Side-chain preferences of an antibody fragment against a bacterial dockerin

A tryptophan, seated in a helix beside a lysine, marks the site considered here, which also takes in charged loops and a second helical face. The target is a bacterial dockerin type I repeat-containing protein, possibly a single domain of it, and the binder is an antibody Fv. All structures, and every rise or fall in binding, come from computation and have not been checked by experiment.

Target sequence: MLNEKLTGANIQYQERIIGDVNADGALTISDVVLLQKWLLAVPDTQLADWKAADFNEDQTLNGFDLCQMRYALLKQEENAKQ

Starting design: VH: EVQLQQSGAELVKPGASVKLSCTASGFTYTNYNMHWVKQRPEQGLEWIGRILMLFLSIKYDPKFQGKATITADTSSNTAYLQLSSLTSEDTAVYYCARGREMAYWGQGTTLTVSS VL: DIVLTQSQKFMSTSVGDRVSVTCKASQNDLEYLAWYQQKPGQSPKALIYSASSRASGVPDRFTGSGSGTDFTLTISNVQSEDLAEYFCQQIFNGIGTFGGGTKLEIK

In silico complex, binder last:
Amino acid sequence: MLNEKLTGANIQYQERIIGDVNADGALTISDVVLLQKWLLAVPDTQLADWKAADFNEDQTLNGFDLCQMRYALLKQEENAKQ
Amino acid sequence: EVQLQQSGAELVKPGASVKLSCTASGFTYTNYNMHWVKQRPEQGLEWIGRILMLFLSIKYDPKFQGKATITADTSSNTAYLQLSSLTSEDTAVYYCARGREMAYWGQGTTLTVSS
Amino acid sequence: DIVLTQSQKFMSTSVGDRVSVTCKASQNDLEYLAWYQQKPGQSPKALIYSASSRASGVPDRFTGSGSGTDFTLTISNVQSEDLAEYFCQQIFNGIGTFGGGTKLEIK
């Protein structure tokens, strides 16, 4: 919580983390698994923030977005080792 | 705290080129969009283009194709806007803004193109 | 090419009033519509994103609404510090566009 802790007066986190479809504040493997399940229409799969996976901003999620998310996760892990 | 720091004011002659910079600091995430926005005196905001820092993927408004060149140095979290063949129409304040939602804005760089 | 039209260039209001700034898009179903406030001499500041989500630190008297092609920024209980120019903005297929802006004057 950046500046607000009130339950009924929510101030949304300002910067969307690219790929963070479960909206837990980080891009991890769990986001990749979640998007993959969603694309396969696995029952009871919900994306908390689908916009985080809309990499080309065409308002459609597909295999392109899954590939881009995997790449983003890989690059994030490579940068963390440096 | 989090900050977008832009390079200082520029006074240049017509026909020249200029390269403006915007450096992000204090953020925990390095995978982001950086946008460039133009505002001529007493005019509205014009979107120039953006770069996806992770992919170095760039998009421009067609009006700025050939005028603007966006580049970046990911190791320094710095984005650049180069403007070529300057004319009086390029006299403006140039802003950088971070994130798809442009939640963070730099202070602006004033560019004056004058004889 | 997506065009955002803010039909009123200037609006005049008084402290305590309710005012609505409109933005009409040339395309339906835009998910990334935002509103920005620019006070005189300052950088723009994000107010609203995704049509109705309020940015951090923005008072709840600022409300975004609308869908389809018609979007509205409503300022309730206008304060003197709300003197600014207001811009709608959108992104689609990686290309952004601003509306022409609406200058709000406080009497």

Heavy- and light-chain residues carry the prefixes H: and L:, target residues carry none, and numbering runs sequentially along each chain. Each step modifies the best design so far, initially the starting design, and is judged against it.

The first step, H:Arg98Pro, replaces a CDR-H3 arginine that lies against Glu15 and forms a salt bridge with it. The substitution is predicted to destabilize the complex and is discarded. Proline makes no lasting contact, so the lost charge pair is a likely cause, though proline may also constrain the loop.

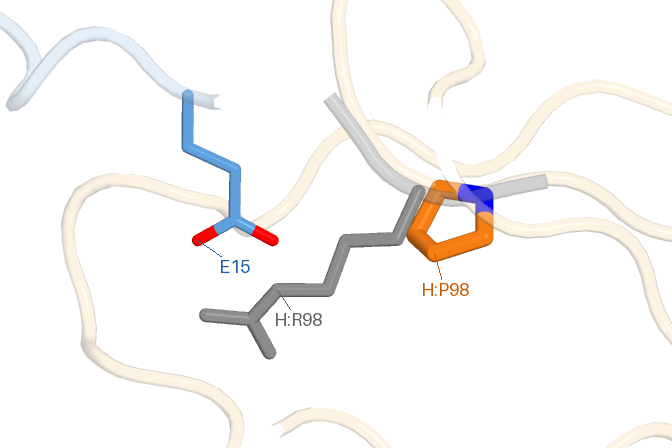
H:Arg98Pro near Glu15, with the old side chain in gray, the new one in orange and the target in blue. In every panel, a dashed line is a polar contact in that particular model; only those that persist from model to model count as bonds in the text.

The next step combines H:Tyr29Asp, L:Ile91Thr and L:Gly94Asp. The tyrosine in CDR-H1 rests on Ile17; in CDR-L3, the isoleucine rests on Glu57 and the glycine grazes Asn56 and Glu57. Predicted binding is reduced. H:Asp29 leaves the target and L:Thr91 stays on Glu57, while L:Asp94 meets Asn56 but brings its negative charge close to Glu57. That repulsion may contribute.

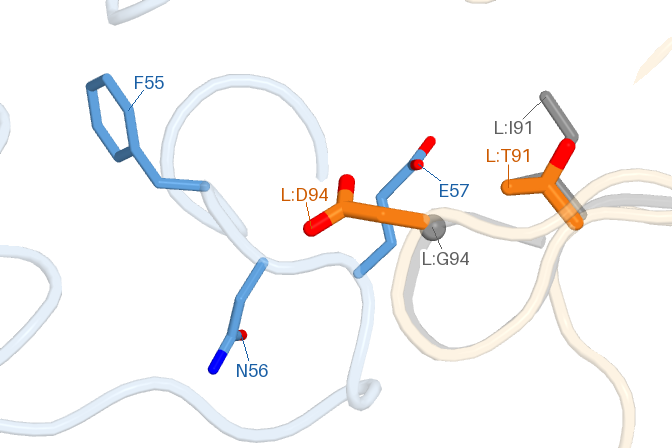
L:Gly94Asp and L:Ile91Thr with Phe55, Asn56 and Glu57.

H:Arg98His, H:Arg100His and L:Ala55Ser follow. H:Arg98 pairs with Glu15. H:Arg100 pairs with Glu57 and hydrogen-bonds to the Lys51 and Asp54 backbone, close to the like-charged Arg16, while the CDR-L2 alanine has no steady partner. The variant underperforms in silico. The pose shifts, H:His98 and L:Ser55 make no stable contact, and H:His100 touches Arg16 and Ala52 while keeping the Lys51 bond. Histidine, shorter and mostly neutral, restores neither salt bridge, which may explain the decline.

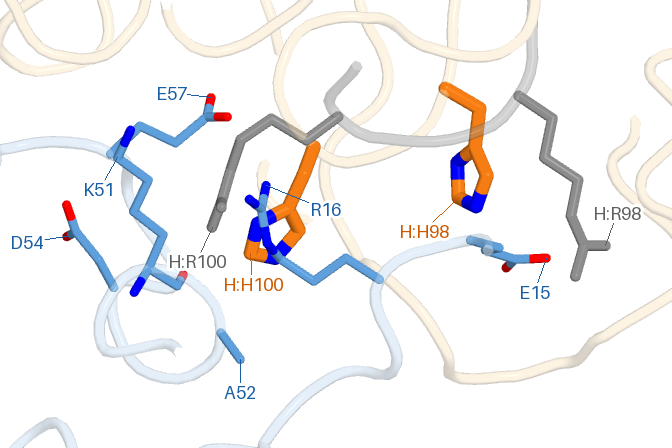
H:Arg100His and H:Arg98His with Glu15, Arg16, Lys51, Asp54 and Glu57.

H:Leu52Thr alters a CDR-H2 residue with no persistent target contact. It is predicted to stabilize the complex and is carried forward. Threonine does not engage the target either, so the contacts leave the gain unexplained.

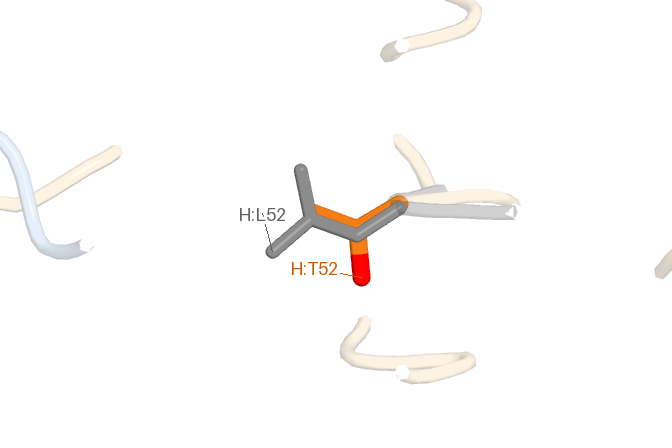
H:Leu52Thr, with no target residue close enough to be drawn.

In the same loop, H:Phe55Leu removes a ring that sits against the target's Phe55, Gln68, Tyr71 and Ala72. Predicted binding is essentially unchanged, and phenylalanine stays. Leucine covers much the same patch, exchanging Gln68 for Lys75, which suggests that nonpolar bulk serves here without aromaticity.

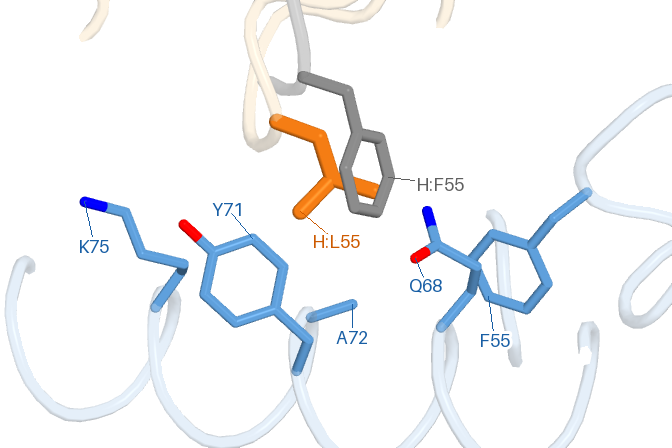
H:Phe55Leu with the target's Phe55, Gln68, Tyr71, Ala72 and Lys75.

L:Asp29Ile changes a CDR-L1 residue whose backbone hydrogen-bonds to Gln59. The modelled interface deteriorates sharply. Isoleucine loses that bond, and nearby L:Glu31 loses both its own backbone bond to Gln59 and its contact with Trp50. The bulky, branched side chain probably disturbs how the loop lies.

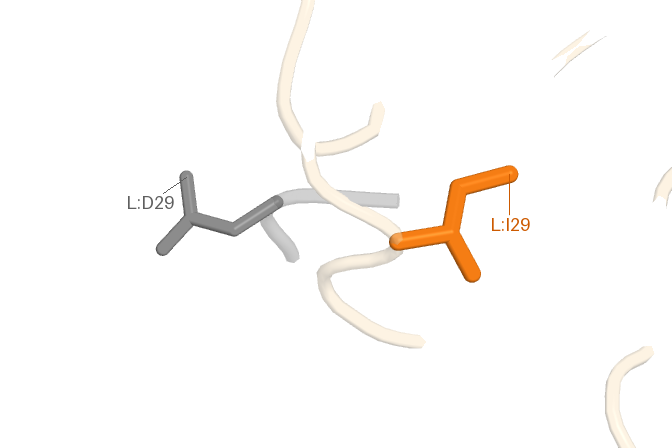
L:Asp29Ile, with the old binder laid onto the new pose and no target residue close enough to be drawn.

H:Tyr29Glu, H:Leu54Ala and H:Arg98Leu are then made together. The tyrosine now touches Ile17 and bonds to the Ile18 backbone, the CDR-H2 leucine lies on Ala72 and Lys75, and the arginine pairs with Glu15. The combination is expected to reduce affinity greatly. No reliable binding orientation emerges, so new contacts cannot be described; weakening separate anchors at once may be more than the interface tolerates.

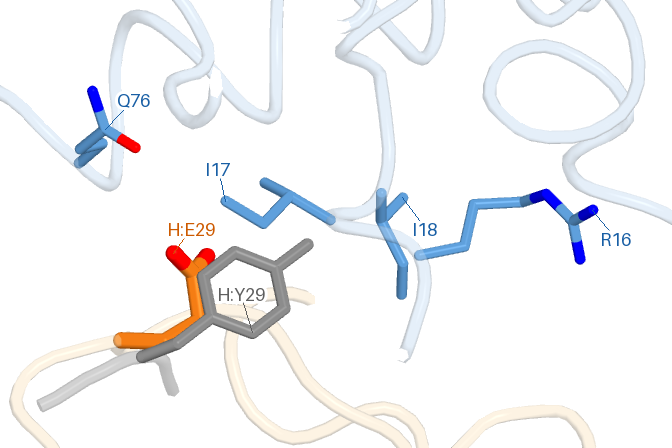
H:Tyr29Glu with Arg16, Ile17, Ile18 and Gln76.

L:Tyr49Glu replaces a framework tyrosine that leans on Tyr13. Predicted binding holds roughly level, and the substitution is not kept. Glutamate only brushes Gln14, so the ring contact appears dispensable.

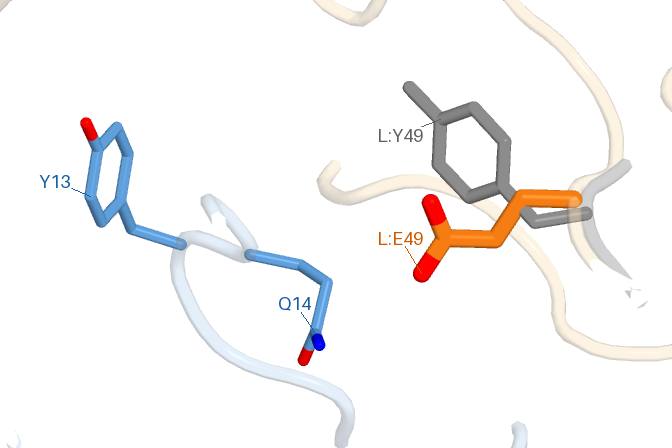
L:Tyr49Glu with Tyr13 and Gln14.

The following step joins H:Thr30Val, H:Tyr32Asn and L:Glu31Asp. The two CDR-H1 residues skim Asn79 and Glu15, respectively, whereas L:Glu31 lies against Trp50 and Gln59, bonds to Gln59 through its backbone and forms a salt bridge with Lys51. This variant is predicted to destabilize the complex strongly. H:Val30 reaches Ile18 and H:Asn32 has no steady partner. L:Asp31 stays in place without the salt bridge, perhaps being too short, and H:Arg98 also loses Glu15. Either broken pair could contribute.

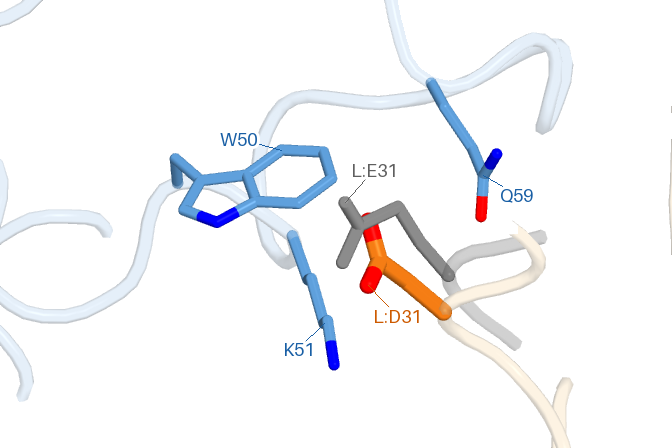
L:Glu31Asp with Trp50, Lys51 and Gln59.

H:Leu54Pro, H:Tyr104Phe and L:Tyr49His alter residues resting, in turn, on Ala72 and Lys75, on Glu15, and on Tyr13. The modelled interface deteriorates. In a shifted pose, proline retains only Lys75, phenylalanine hardly reaches Glu15, and histidine disengages. Since L:Tyr49 has already proved replaceable, the heavy-chain substitutions are the likelier causes.

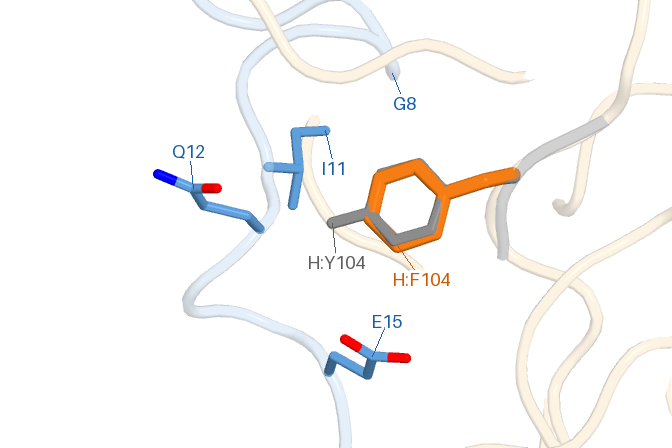
H:Tyr104Phe with Gly8, Ile11, Gln12 and Glu15, the old binder laid onto the new pose.

L:Ala55Thr enlarges a residue in glancing contact with Gln12. It performs about equally in silico and is set aside. Threonine just grazes Tyr13, consistent with a peripheral position.

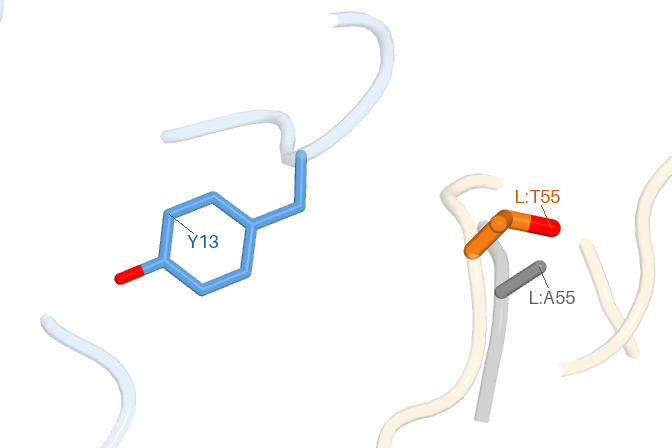
L:Ala55Thr beside Tyr13.

H:Tyr29Asp and H:Leu54Pro now return with L:Tyr32Phe. H:Tyr29 contacts Ile17 and Ile18, and H:Leu54 contacts Ala72 and Lys75. L:Tyr32, in CDR-L1, lies among Lys51, Glu57 and Gln59 and hydrogen-bonds to Asp54. Predicted binding is reduced. As the pose moves, aspartate detaches, proline meets Tyr71, and H:Arg98 loses Glu15. Phenylalanine touches Trp50, Lys51 and Gln59 but has no hydroxyl for Asp54, one plausible cost among several.

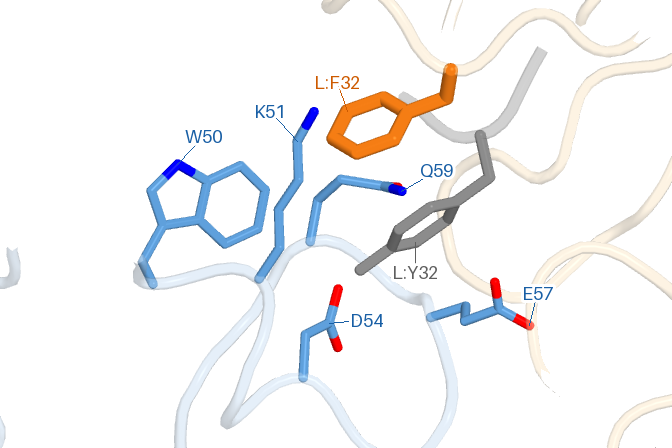
L:Tyr32Phe with Trp50, Lys51, Asp54, Glu57 and Gln59.

H:Tyr29Asn, made alone, removes the same ring from Ile17 and the Ile18 backbone. No appreciable change in affinity is expected, and tyrosine remains. Asparagine makes only faint contact with Glu15 and Ile17, while H:Asn31 picks up a bond to the Ile18 backbone. The earlier losses with acids here may therefore reflect their charge or the accompanying substitutions more than the missing ring.

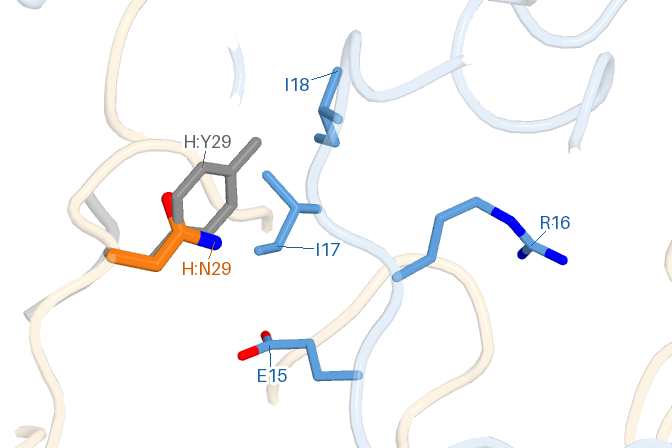
H:Tyr29Asn with Glu15, Arg16, Ile17 and Ile18.

L:Ile91Leu reshapes the side chain lying against Glu57. The modelled interface is about as good as before, and isoleucine is retained. Leucine makes the same contact, so the position of the branch seems unimportant.

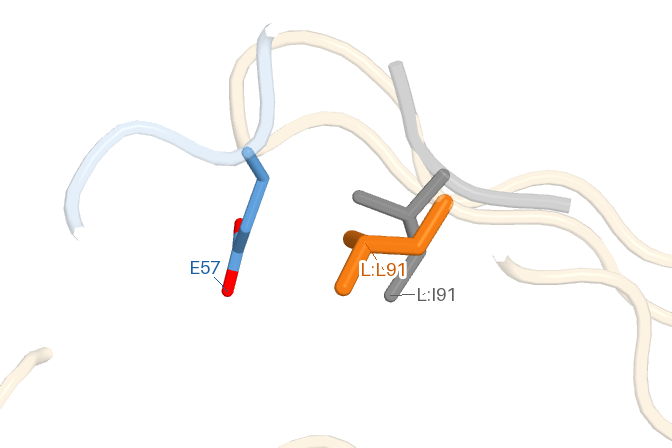
L:Ile91Leu beside Glu57.

H:Asn31Ile, H:Arg100Gln and L:Ser53Leu come next. The CDR-H1 asparagine lightly touches Ile18, Phe55 and Ala72, and the CDR-L2 serine brushes Ile11 and Tyr13. The arginine still bridges to Glu57 and bonds to the Lys51 and Asp54 backbone, near Arg16. The set is expected to enhance affinity and becomes the best design so far. Isoleucine settles against Ile18, Ala72 and Gln76, and glutamine hydrogen-bonds to Arg16, Glu57 and the Lys51 backbone; leucine has no steady contact. Better nonpolar packing and relief of repulsion from Arg16 are both plausible, though neither is isolated. The salt bridge from H:Arg100 is evidently not essential.

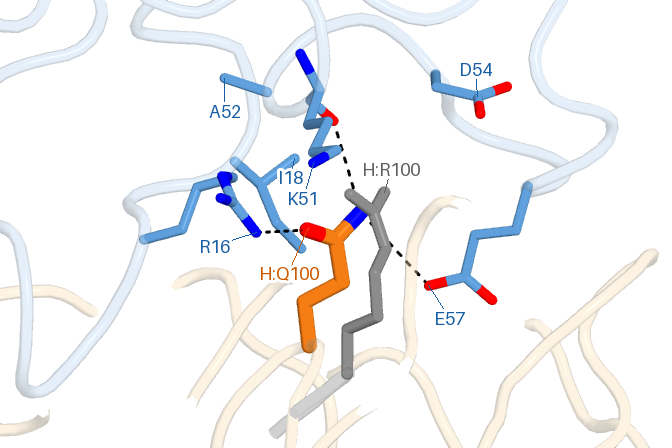
H:Arg100Gln with Arg16, Lys51, Asp54 and Glu57.

On this background, H:Phe55Leu is combined with H:Arg98Lys and L:Tyr49Leu. The phenylalanine covers Phe55, Gln68, Tyr71 and Ala72, the arginine pairs with Glu15, and the tyrosine now bonds to the Gln14 backbone. Predicted binding is improved, and all three are adopted. H:Leu55 lies on Tyr71, Ala72 and Lys75, H:Lys98 preserves the salt bridge, and L:Leu49 rests on Tyr13. L:Arg54 also gains backbone-to-backbone hydrogen bonds with Ile11 and Tyr13. This pairing may underlie the gain, but it cannot be assigned to one substitution.

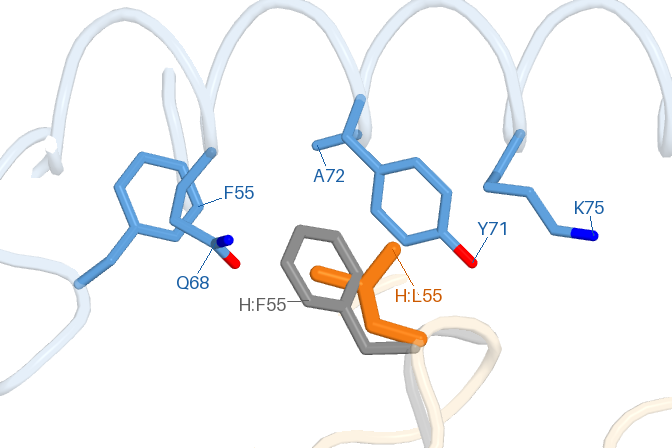
H:Phe55Leu with the target's Phe55, Gln68, Tyr71, Ala72 and Lys75.

H:Leu54Gly, L:Asp29Gly and L:Glu31Leu are then introduced. H:Leu54 by now lies on Lys75 and Asn79, L:Asp29 bonds to Gln59 through its backbone, and L:Glu31 engages Trp50, Lys51 and Gln59. The design underperforms in silico and is dropped. H:Gly54 scarcely reaches the helix, and L:Leu31 keeps Trp50 and Gln59 but loses Lys51. L:Gly29 preserves the backbone bond, unlike isoleucine, so lost helix packing and the missing salt bridge are the likelier explanations.

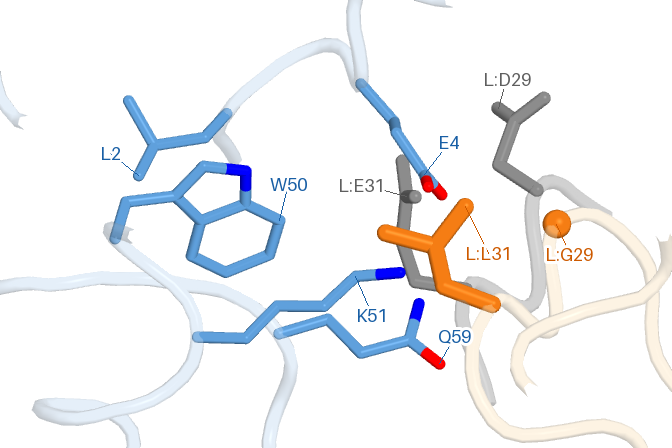
L:Glu31Leu and L:Asp29Gly with Trp50, Lys51 and Gln59.

The best design overall thus carries H:Asn31Ile, H:Leu52Thr, H:Phe55Leu, H:Arg98Lys, H:Arg100Gln, L:Tyr49Leu and L:Ser53Leu. It far outperforms the starting design in silico, and its interface is modelled with confidence.

Final design: VH: EVQLQQSGAELVKPGASVKLSCTASGFTYTIYNMHWVKQRPEQGLEWIGRITMLLLSIKYDPKFQGKATITADTSSNTAYLQLSSLTSEDTAVYYCAKGQEMAYWGQGTTLTVSS VL: DIVLTQSQKFMSTSVGDRVSVTCKASQNDLEYLAWYQQKPGQSPKALILSASLRASGVPDRFTGSGSGTDFTLTISNVQSEDLAEYFCQQIFNGIGTFGGGTKLEIK

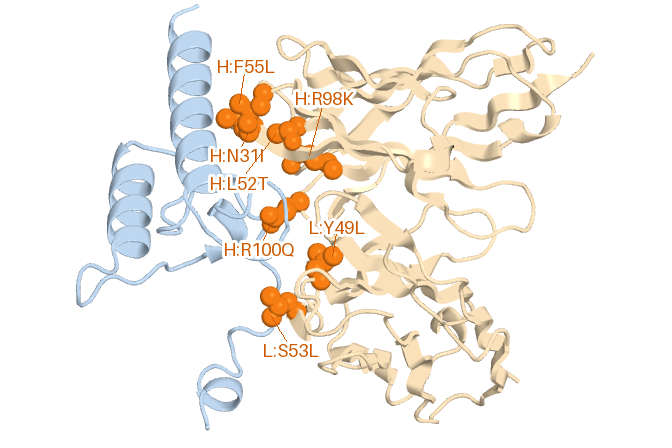
The whole final complex, with the target in pale blue, the binder in pale orange and side chains that differ from the start as orange spheres.

The predictions favor a binder that answers the target's charges: a long cation at H:98 for Glu15, glutamate at H:101 for Arg16, glutamate at L:31 for Lys51, and neutral glutamine at H:100 between Arg16 and Glu57. They favor tyrosine at L:32 for Asp54 and at H:104 for Glu15. Nonpolar side chains suit H:31, H:54 and H:55, against Ile18 and the helix from Tyr71 to Asn79, and also L:49 and L:53, which end up around Tyr13 and Ile11. Backbone bonds from the light-chain loops to Ile11, Tyr13, Asn56, Glu57 and Gln59 complete the interface, while threonine is preferred to leucine at H:52 for reasons unknown.

The clearest things to avoid, each tested alone, are isoleucine at L:29 and proline at H:98. Evidence from combined substitutions also argues, less firmly, against acids at H:29 or L:94, small residues or proline at H:54, and shortening or neutralizing L:Glu31.